The target is a thioredoxin family protein from the Terrabacteria group.

Target sequence: MDVLLLTQNDCGFCTQAKELLARLSGEYGFSVSTLDLNSTGGQALAMCGGVLFPPGIFLDGEPFSYGRPSERKLRREIERRLRSVQGDAHAIP

Starting antibody Fv, with VH and VL each numbered sequentially: VH: EVQLVESGGGLVQPGGSLRLSCAASGFTYDDYLMNWVRQAPGKGLEWVSYISNYGNYKYYADSVKGRFTISRDNAKNSLYLQMNSLRAEDTAVYYCARVDLEPDEVGGVNYKYYWGQGTLVTVSS VL: DIVMTQSPLSLPVTPGEPASISCRSSQSLFVGKIFNVLDWYLQKPGQSPQLLIYLASNRASGVPDRFSGSGSGTDFTLKISRVEAEDVGVYYCMQIQGPYTFGQGTRLEIK

This is the structural model for those sequences.
Amino acid sequence: MDVLLLTQNDCGFCTQAKELLARLSGEYGFSVSTLDLNSTGGQALAMCGGVLFPPGIFLDGEPFSYGRPSERKLRREIERRLRSVQGDAHAIP
Amino acid sequence: EVQLVESGGGLVQPGGSLRLSCAASGFTYDDYLMNWVRQAPGKGLEWVSYISNYGNYKYYADSVKGRFTISRDNAKNSLYLQMNSLRAEDTAVYYCARVDLEPDEVGGVNYKYYWGQGTLVTVSS
Amino acid sequence: DIVMTQSPLSLPVTPGEPASISCRSSQSLFVGKIFNVLDWYLQKPGQSPQLLIYLASNRASGVPDRFSGSGSGTDFTLKISRVEAEDVGVYYCMQIQGPYTFGQGTRLEIK
């Protein structure tokens, strides 16, 4: 599972999201990359992903959240996706 | 019509300072990130810096960090580059540029660049 | 900073023949499993740069069909199916993840 954090400097929620994702990355073993919201690439991703305020969080390329991070919501979704991957290995035909 | 006009270039000694300006017209200036890009004579393009719509966010190439400061005055539709501790390798034509991102009709992103004509900075003894 | 490396740096071509320019990045530009944040520019003699290809493979408005971009991750290619005299200039790849960096440029010339 790949997580992308759309971030900018001087952003309190972005700092919170970075710290949260670092902890969860260690716990669940996913990768985290960052992209500056104010880069052309970051602006393109924000537009396509509907990110109105930093930070943006994308899980395997799908927009998940923007603005204030929620550890509860993020844990729930990460666990759901990890179960789905395991379930896809045993998927019903 | 979109116009970007750079000014303030000239000859300066190493270690000196210079302030570049870019006057913007033909659009709502506050809506756009702005960039400085430079090109040394006979050389390739080098991105220098960009600044967010409201000036809260500033980014610099490693080659200029700590020496150059980007700023904007949205009331005057102006972009600035304060260049301190100038070196011979800073000799270049400096362009200001606006990057537009728009939704495209196929569900992606489309974008345009608008460039000024450039202003020459020469750093020489 | 992300280092962008172009090859070749000089590209003499006969009109009507294809041309291909390679660009490699020091780290992956495939962000969020959505975009390759890589643009291609052409700077014609005496002009400001113009966007040719955005996000690795999309032609900018008004760019002829003979231009195409491909690649993903760290390896990207700009192709011109049939070079015309108006294609002369210097081609740059640019990563737009930020802080932005350009390749060294590829000078395309008619021989």

All structures here are models, and every effect on binding is a computed estimate that no experiment has tested.

## Mutant 1: VL F35L

The edit VL F35L, in CDR-L1, is expected to help binding. With phenylalanine here, the starting Fv cannot be placed reliably on the target. With leucine, it settles into a position where the new side chain lies against A44 and L45 of a target helix. Both residues are hydrophobic, so the gain probably comes from shape, with leucine fitting where a broad, rigid ring does not. This mutant becomes the parent for the next edits.

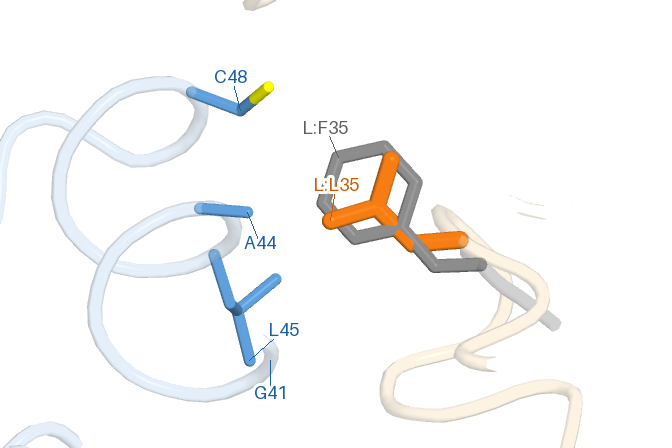
VL F35L near target G41, A44, L45 and C48, with the old side chain gray, the new one orange and the target residues blue. Each close-up shows one of several predicted models, with close polar atoms joined by dashes; a bond that most other predictions lack is treated as absent in the text.

## Mutant 2: VL G32A and Q97M

Pairing VL G32A in CDR-L1 with VL Q97M in CDR-L3 is expected to help. VL A32 keeps the glycine's backbone hydrogen bond to target G61 and adds nonpolar contact with target L4, L45 and F58. VL M97 rests on target L35 as glutamine did, but trades a hydrogen bond to the target T34 backbone for one from its own backbone to target S39.

Elsewhere, VH L101 loses contact with target A44, and VH P103 with target M47. Burial of the alanine methyl group may outweigh these losses, though neither edit is tested alone. Both pass into the new parent.

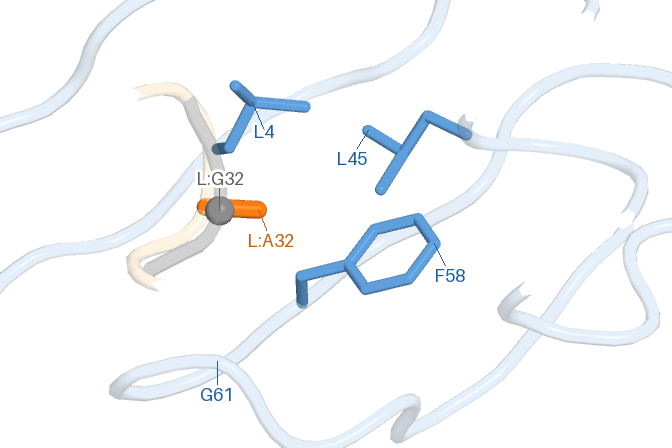
VL G32A with target L4, L45, F58 and G61.

## Mutant 3: CDR-H2, H3 and L3

Together, VH Y59R, VH L101V, VL I96L and VL G98H are expected to hurt. Several contacts look attractive: VH R59 replaces a hydrogen bond to target D36 with a salt bridge, VL H98 reaches the same aspartate, and VH V101 touches target A44 as well as Q43 and M47. However, VL L96 gives up a backbone hydrogen bond with target G41 for one to S39. Packing is also lost between VH Y57 and target N38, VL A32 and target L4, and VL K33 and target D2. These scattered losses may cost more than the salt bridge returns, and the parent is kept.

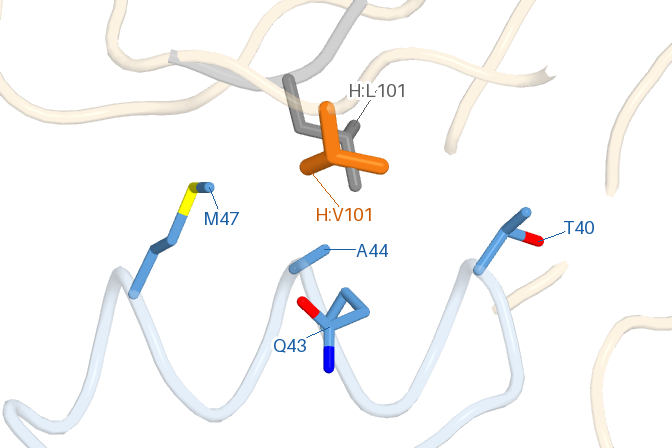
VH L101V beside target T40, Q43, A44 and M47.

## Mutant 4: CDR-H1, L1 and L2

This mutant combines VH L33I, VL L35I and VL L55A, and is expected to hurt binding badly. No dependable model of the complex emerges. In the parent, VH L33 only grazes target N38 and Q43, and VL L55 only grazes target A44, whereas VL L35 sits against target A44 and L45. Isoleucine branches closer to the backbone and may spoil that fit, but the other edits could contribute. The parent stays.

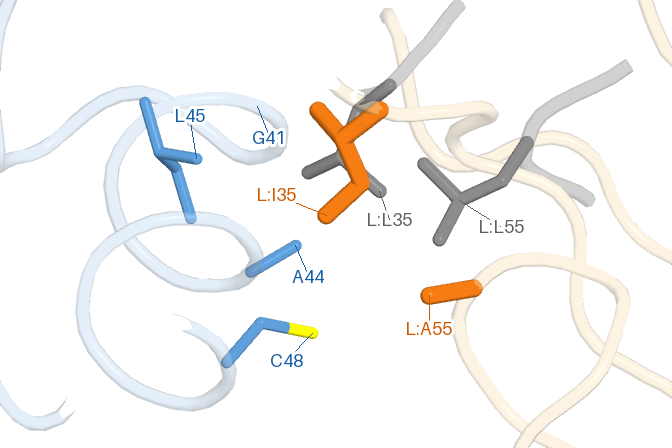
VL L35I and L55A with target G41, A44, L45 and C48.

## Mutant 5: CDR-H3, L1 and L3

The set VH E102R, VH G107L, VL A32S and VL Y100E is expected to hurt, so it is dropped. VL S32 still touches target L4 and hydrogen-bonds to the G61 backbone, but no longer meets target L45 or F58. A hydroxyl group plausibly suits this nonpolar patch less well than a methyl group. VL E100 preserves the tyrosine's contacts with target S39 and T40, while both VH edits remain peripheral. Other losses include the hydrogen bond from VH Y59 to target D36, so serine may not be the only cause.

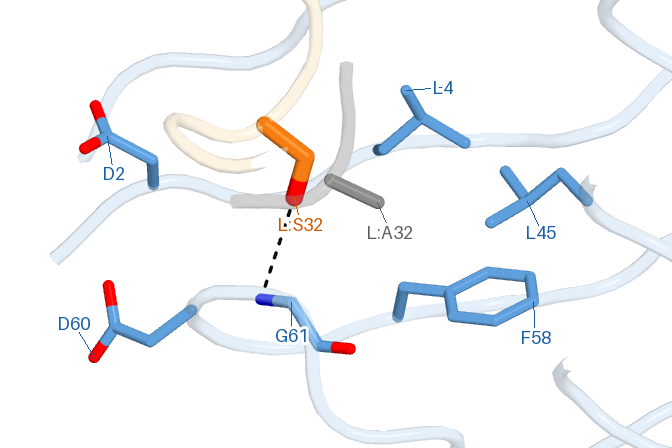
VL A32S among target D2, L4, L45, F58, D60 and G61.

## Mutant 6: VH P103K

On its own, VH P103K in CDR-H3 is expected to make little difference. Proline has no consistent contact with the target, while lysine lies along target M47 and hydrogen-bonds to its backbone. The cost of ordering a long, flexible side chain may cancel what these contacts provide. The parent keeps proline.

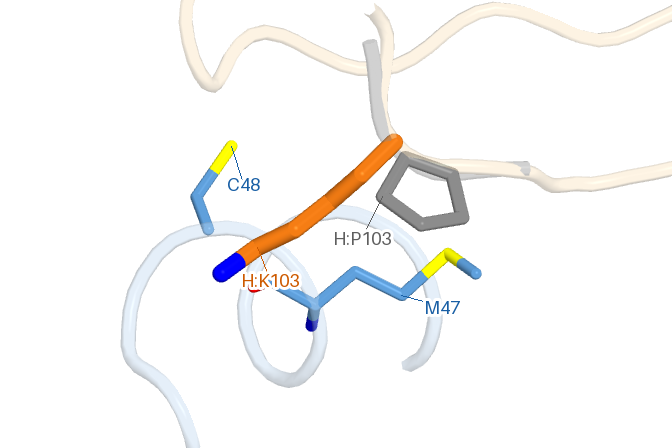
VH P103K next to target M47 and C48.

## Mutant 7: VH V109I and VL L35P

Making VH V109I in CDR-H3 along with VL L35P in CDR-L1 is expected to hurt severely. The Fv no longer finds a well-defined position. Both parent residues press on the target helix, VH V109 at A44 and M47 and VL L35 at A44 and L45. Proline shortens the side chain's reach and constrains the loop, while isoleucine may crowd the helix. Either could explain the result, and neither is retained.

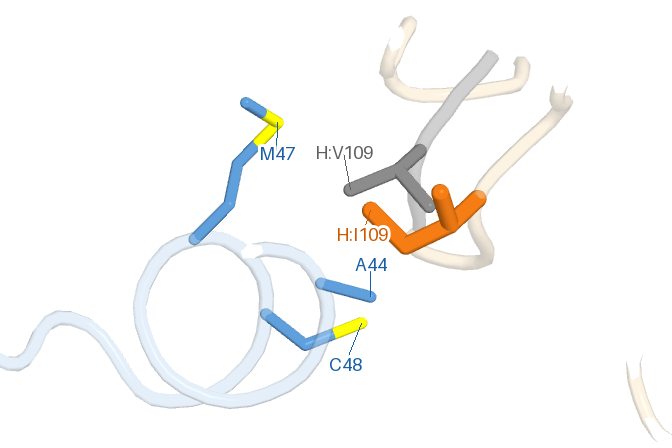
VH V109I with target A44, M47 and C48.

## Mutant 8: VL V31W and L35F

The CDR-L1 edits VL V31W and VL L35F are expected to hurt greatly. In the parent, VL V31 contacts target strand residues L4 and L35, and VL L35 contacts the helix. With aromatic rings at both positions, the placement of the Fv becomes uncertain. This agrees with the starting design, which also has VL F35, although the bulky tryptophan may add a clash of its own. The parent is unchanged.

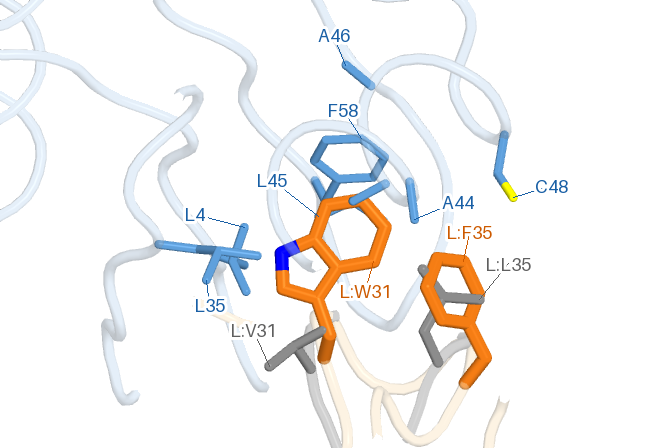
VL V31W and L35F, laid onto the parent's pose, with target L4, L35, A44, L45, A46, C48 and F58.

## Mutant 9: CDR-H1 and H2

As a group, VH D31N, L33I and S52T are expected to help. VH I33 and T52 both pack against target loop residue N38, which leucine and serine only brushed. VH Y57 leaves N38 and gains a hydrogen bond to the target N9 backbone, while VH position 31 has no lasting contact before or after. The β-branched side chains may fill the space around N38 more snugly. All three edits enter the parent, and the presence of VH L33I among them suggests that the VL edits were the main trouble in mutant 4.

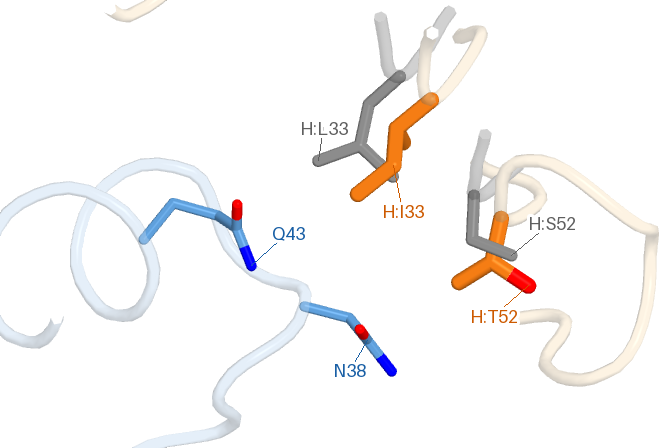
VH L33I and S52T beside target N38 and Q43.

## Mutant 10: CDR-H2, H3, L1 and L2

Introducing VH Y50R, VH G108D, VL I34F and VL L55Y is expected to hurt substantially. The modeled complex is too uncertain to show new contacts, so only the old ones offer clues. VH Y50 hydrogen-bonds to target D36 and leans on N38, and VH G108 skims target C48. VL I34 meets target L45, F58 and G61, and VL L55 meets target A44. Aromatic rings may overfill these VL sites, and arginine may not reproduce the tyrosine's fit. None of the edits is kept.

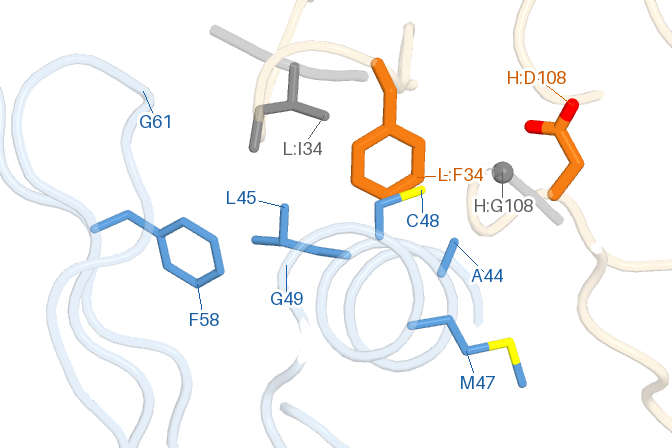
VL I34F and VH G108D, laid onto the parent's pose, with target A44, L45, M47, C48, G49, F58 and G61.

## Mutant 11: CDR-H2, H3 and L2

The combination of VH Y57G, VH Y59F, VH G108A and VL L55Q is expected to hurt sharply, and the parent stands. Again the Fv has no reliable placement. Glycine removes the VH Y57 ring that lies against target Q8 and N9, and glutamine puts a polar group where VL L55 touches target A44. VH Y59F deletes a hydroxyl near target D36, and VH G108A adds bulk near target C48. Loss of the ring is a plausible cause, but it cannot be separated from the rest.

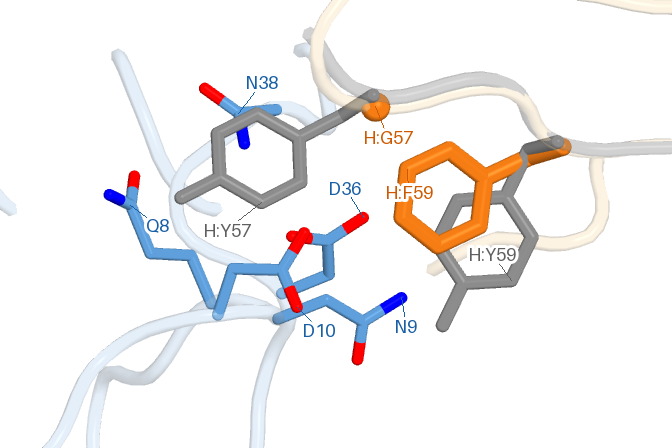
VH Y57G and Y59F with target Q8, N9, D10, D36 and N38.

## Mutant 12: CDR-H3 and L3

Here VH P103K, G108N and Y113V accompany VL I96V, and the set is expected to help. VH K103 engages target M47 as in mutant 6, while VH N108 and V113 make no consistent target contact. The smaller VL V96 stops packing against target G41 but keeps its backbone hydrogen bond there and its contact with target T40. VH Y57 regains target N38 and VH L101 regains target A44, although VH Y50 loses its hydrogen bond to target D36.

Because the lysine alone was neutral in an earlier parent, the gain probably involves the other edits, perhaps through a small adjustment of the loops. This mutant becomes the parent.

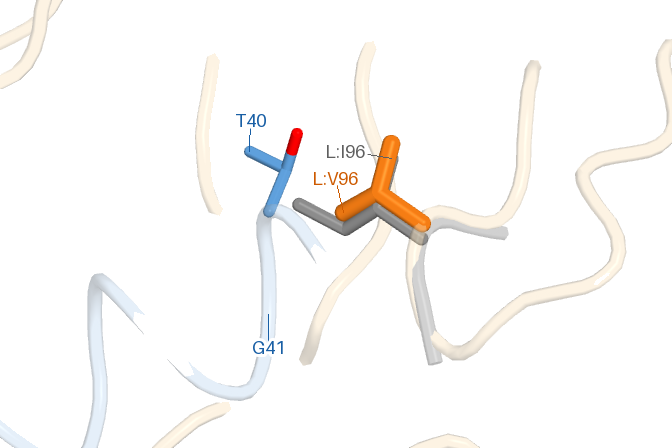
VL I96V against target T40 and G41.

## Mutant 13: CDR-H1, H2, H3 and L3

The edits VH I33V, VH Y50W, VH E102A and VL V96A are expected to hurt. VH W50 extends from target N38 to D36 and S39, and VH positions 33 and 102 stay at the margin. VL A96 keeps the backbone hydrogen bond with target G41 and adds one to S39, but no longer packs against T40. VH Y57 gains a hydrogen bond to target Q8 while losing N38, and VL L55 loses target A44. The added hydrogen bonds apparently do not make up for the lost packing, and the parent is retained.

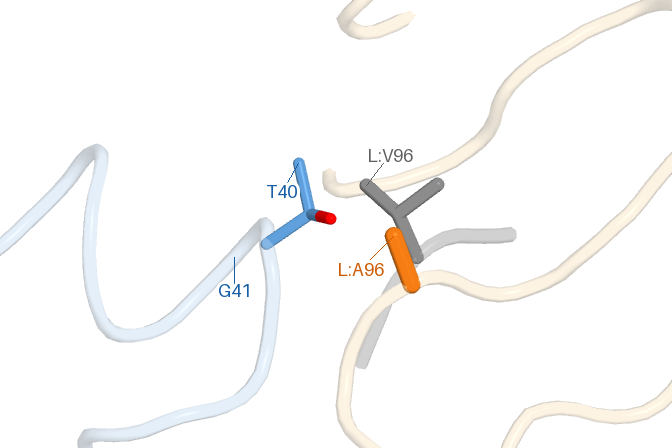
VL V96A with target T40 and G41.

## Mutant 14: CDR-H2 and L1

Taken together, VH Y54R, VL F30L and VL K33G are expected to leave binding about the same. The first two positions have no regular target contact in either form. Glycine at VL 33 removes a salt bridge to target D2 and packing against D2 and D60, and VL I34 slips away from target F58. The contacts do not explain why this costs so little, although salt bridges exposed to water often contribute only weakly. The parent remains in place.

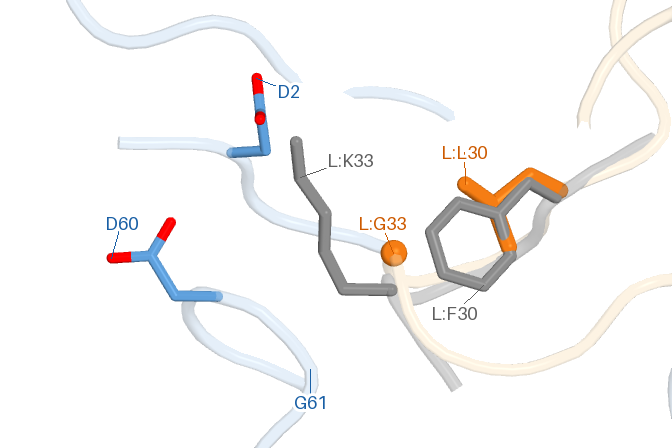
VL K33G and F30L with target D2, D60 and G61.

## Mutant 15: VL L35M and M97N

Combining VL L35M in CDR-L1 with VL M97N in CDR-L3 is expected to hurt a great deal. VL M35 keeps target A44 and L45 but loses C48, while VL N97 retains the contacts with target L35 and S39. VL I34 loses target F58, and the VH contacts shift, with both gains and losses. These modest changes do not account well for so large an effect. Methionine may fit the helix less closely than leucine, and polar asparagine may be a poor partner for target L35. Both edits are discarded.

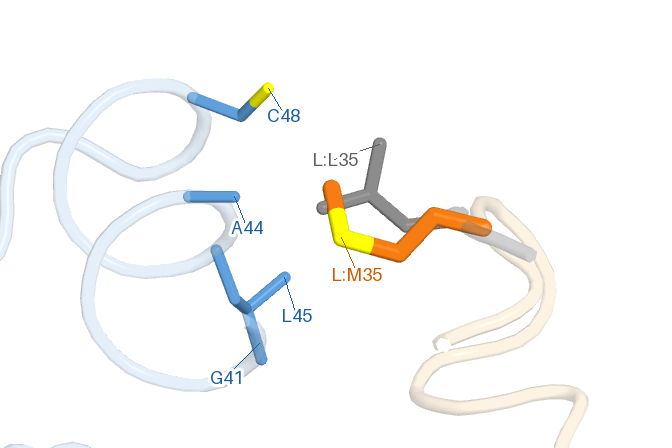
VL L35M beside target G41, A44, L45 and C48.

## Mutant 16: CDR-H3, L1 and L3

The set VH V99D, VH V109K, VL K33N and VL M97K is expected to hurt heavily and is not carried forward. No convincing arrangement of the complex is found. Charges replace nonpolar side chains at VH 99 near target T40, at VH 109 against target A44 and M47, and at VL 97 against target L35. Stripping water from those charges would probably be costly. VL K33N also removes the charge that pairs with target D2, but mutant 14 suggests this matters less.

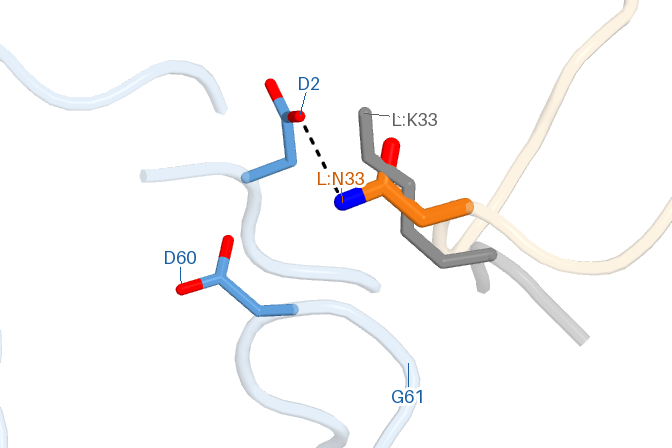
VL K33N near target D2, D60 and G61.

## What the target favors

The best design is mutant 12, which is predicted to bind far better than the start and has a confidently modeled interface. It carries VH D31N, L33I, S52T, P103K, G108N and Y113V, with VL G32A, F35L, I96V and Q97M.

Final sequence: VH: EVQLVESGGGLVQPGGSLRLSCAASGFTYDNYIMNWVRQAPGKGLEWVSYITNYGNYKYYADSVKGRFTISRDNAKNSLYLQMNSLRAEDTAVYYCARVDLEKDEVGNVNYKVYWGQGTLVTVSS VL: DIVMTQSPLSLPVTPGEPASISCRSSQSLFVAKILNVLDWYLQKPGQSPQLLIYLASNRASGVPDRFSGSGSGTDFTLKISRVEAEDVGVYYCMQVMGPYTFGQGTRLEIK

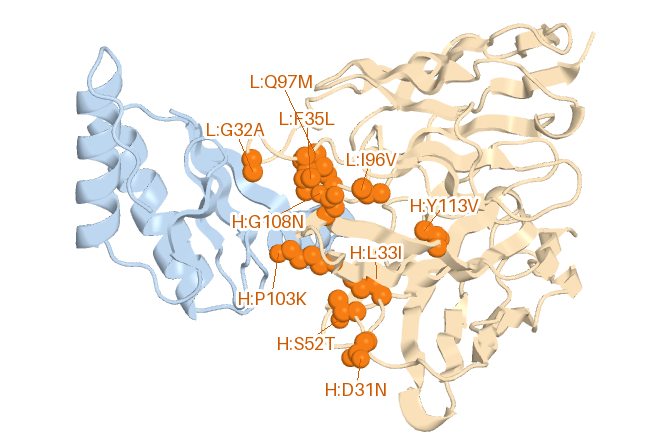
The final complex, with the target pale blue, the binder pale orange and the side chains that differ from the start shown as orange spheres.

The predictions favor small to medium nonpolar side chains against the target helix and neighboring strands. Leucine at VL 35, on target A44, L45 and C48, has the clearest support: it is expected to help on its own, and every mutant that replaces it fares far worse, though always alongside other edits. VL A32 and I34 cover the patch around target L45 and F58, VL V31 and M97 cover target L35, and VH L101 and V109 cover target A44 and M47. At the start of the helix, VL V96 combines packing on target T40 with a backbone hydrogen bond to G41, and VL Y100 hydrogen-bonds to T40.

On the polar side of the site, the favored design sets VH Y50, Y57 and Y59 against the surface formed by target Q8, N9, D36 and N38, with β-branched VH T52 also on N38. Tyrosine probably suits this surface because it can both pack and hydrogen-bond.

The predictions disfavor combinations that put aromatic bulk at VL 31, 34 or 35, place polar or charged groups on the nonpolar patches, or strip side chains from VH 57 and VL 96. An extra salt bridge or hydrogen bond is no sure gain, and close nonpolar fit appears to be the better guide to predicted binding.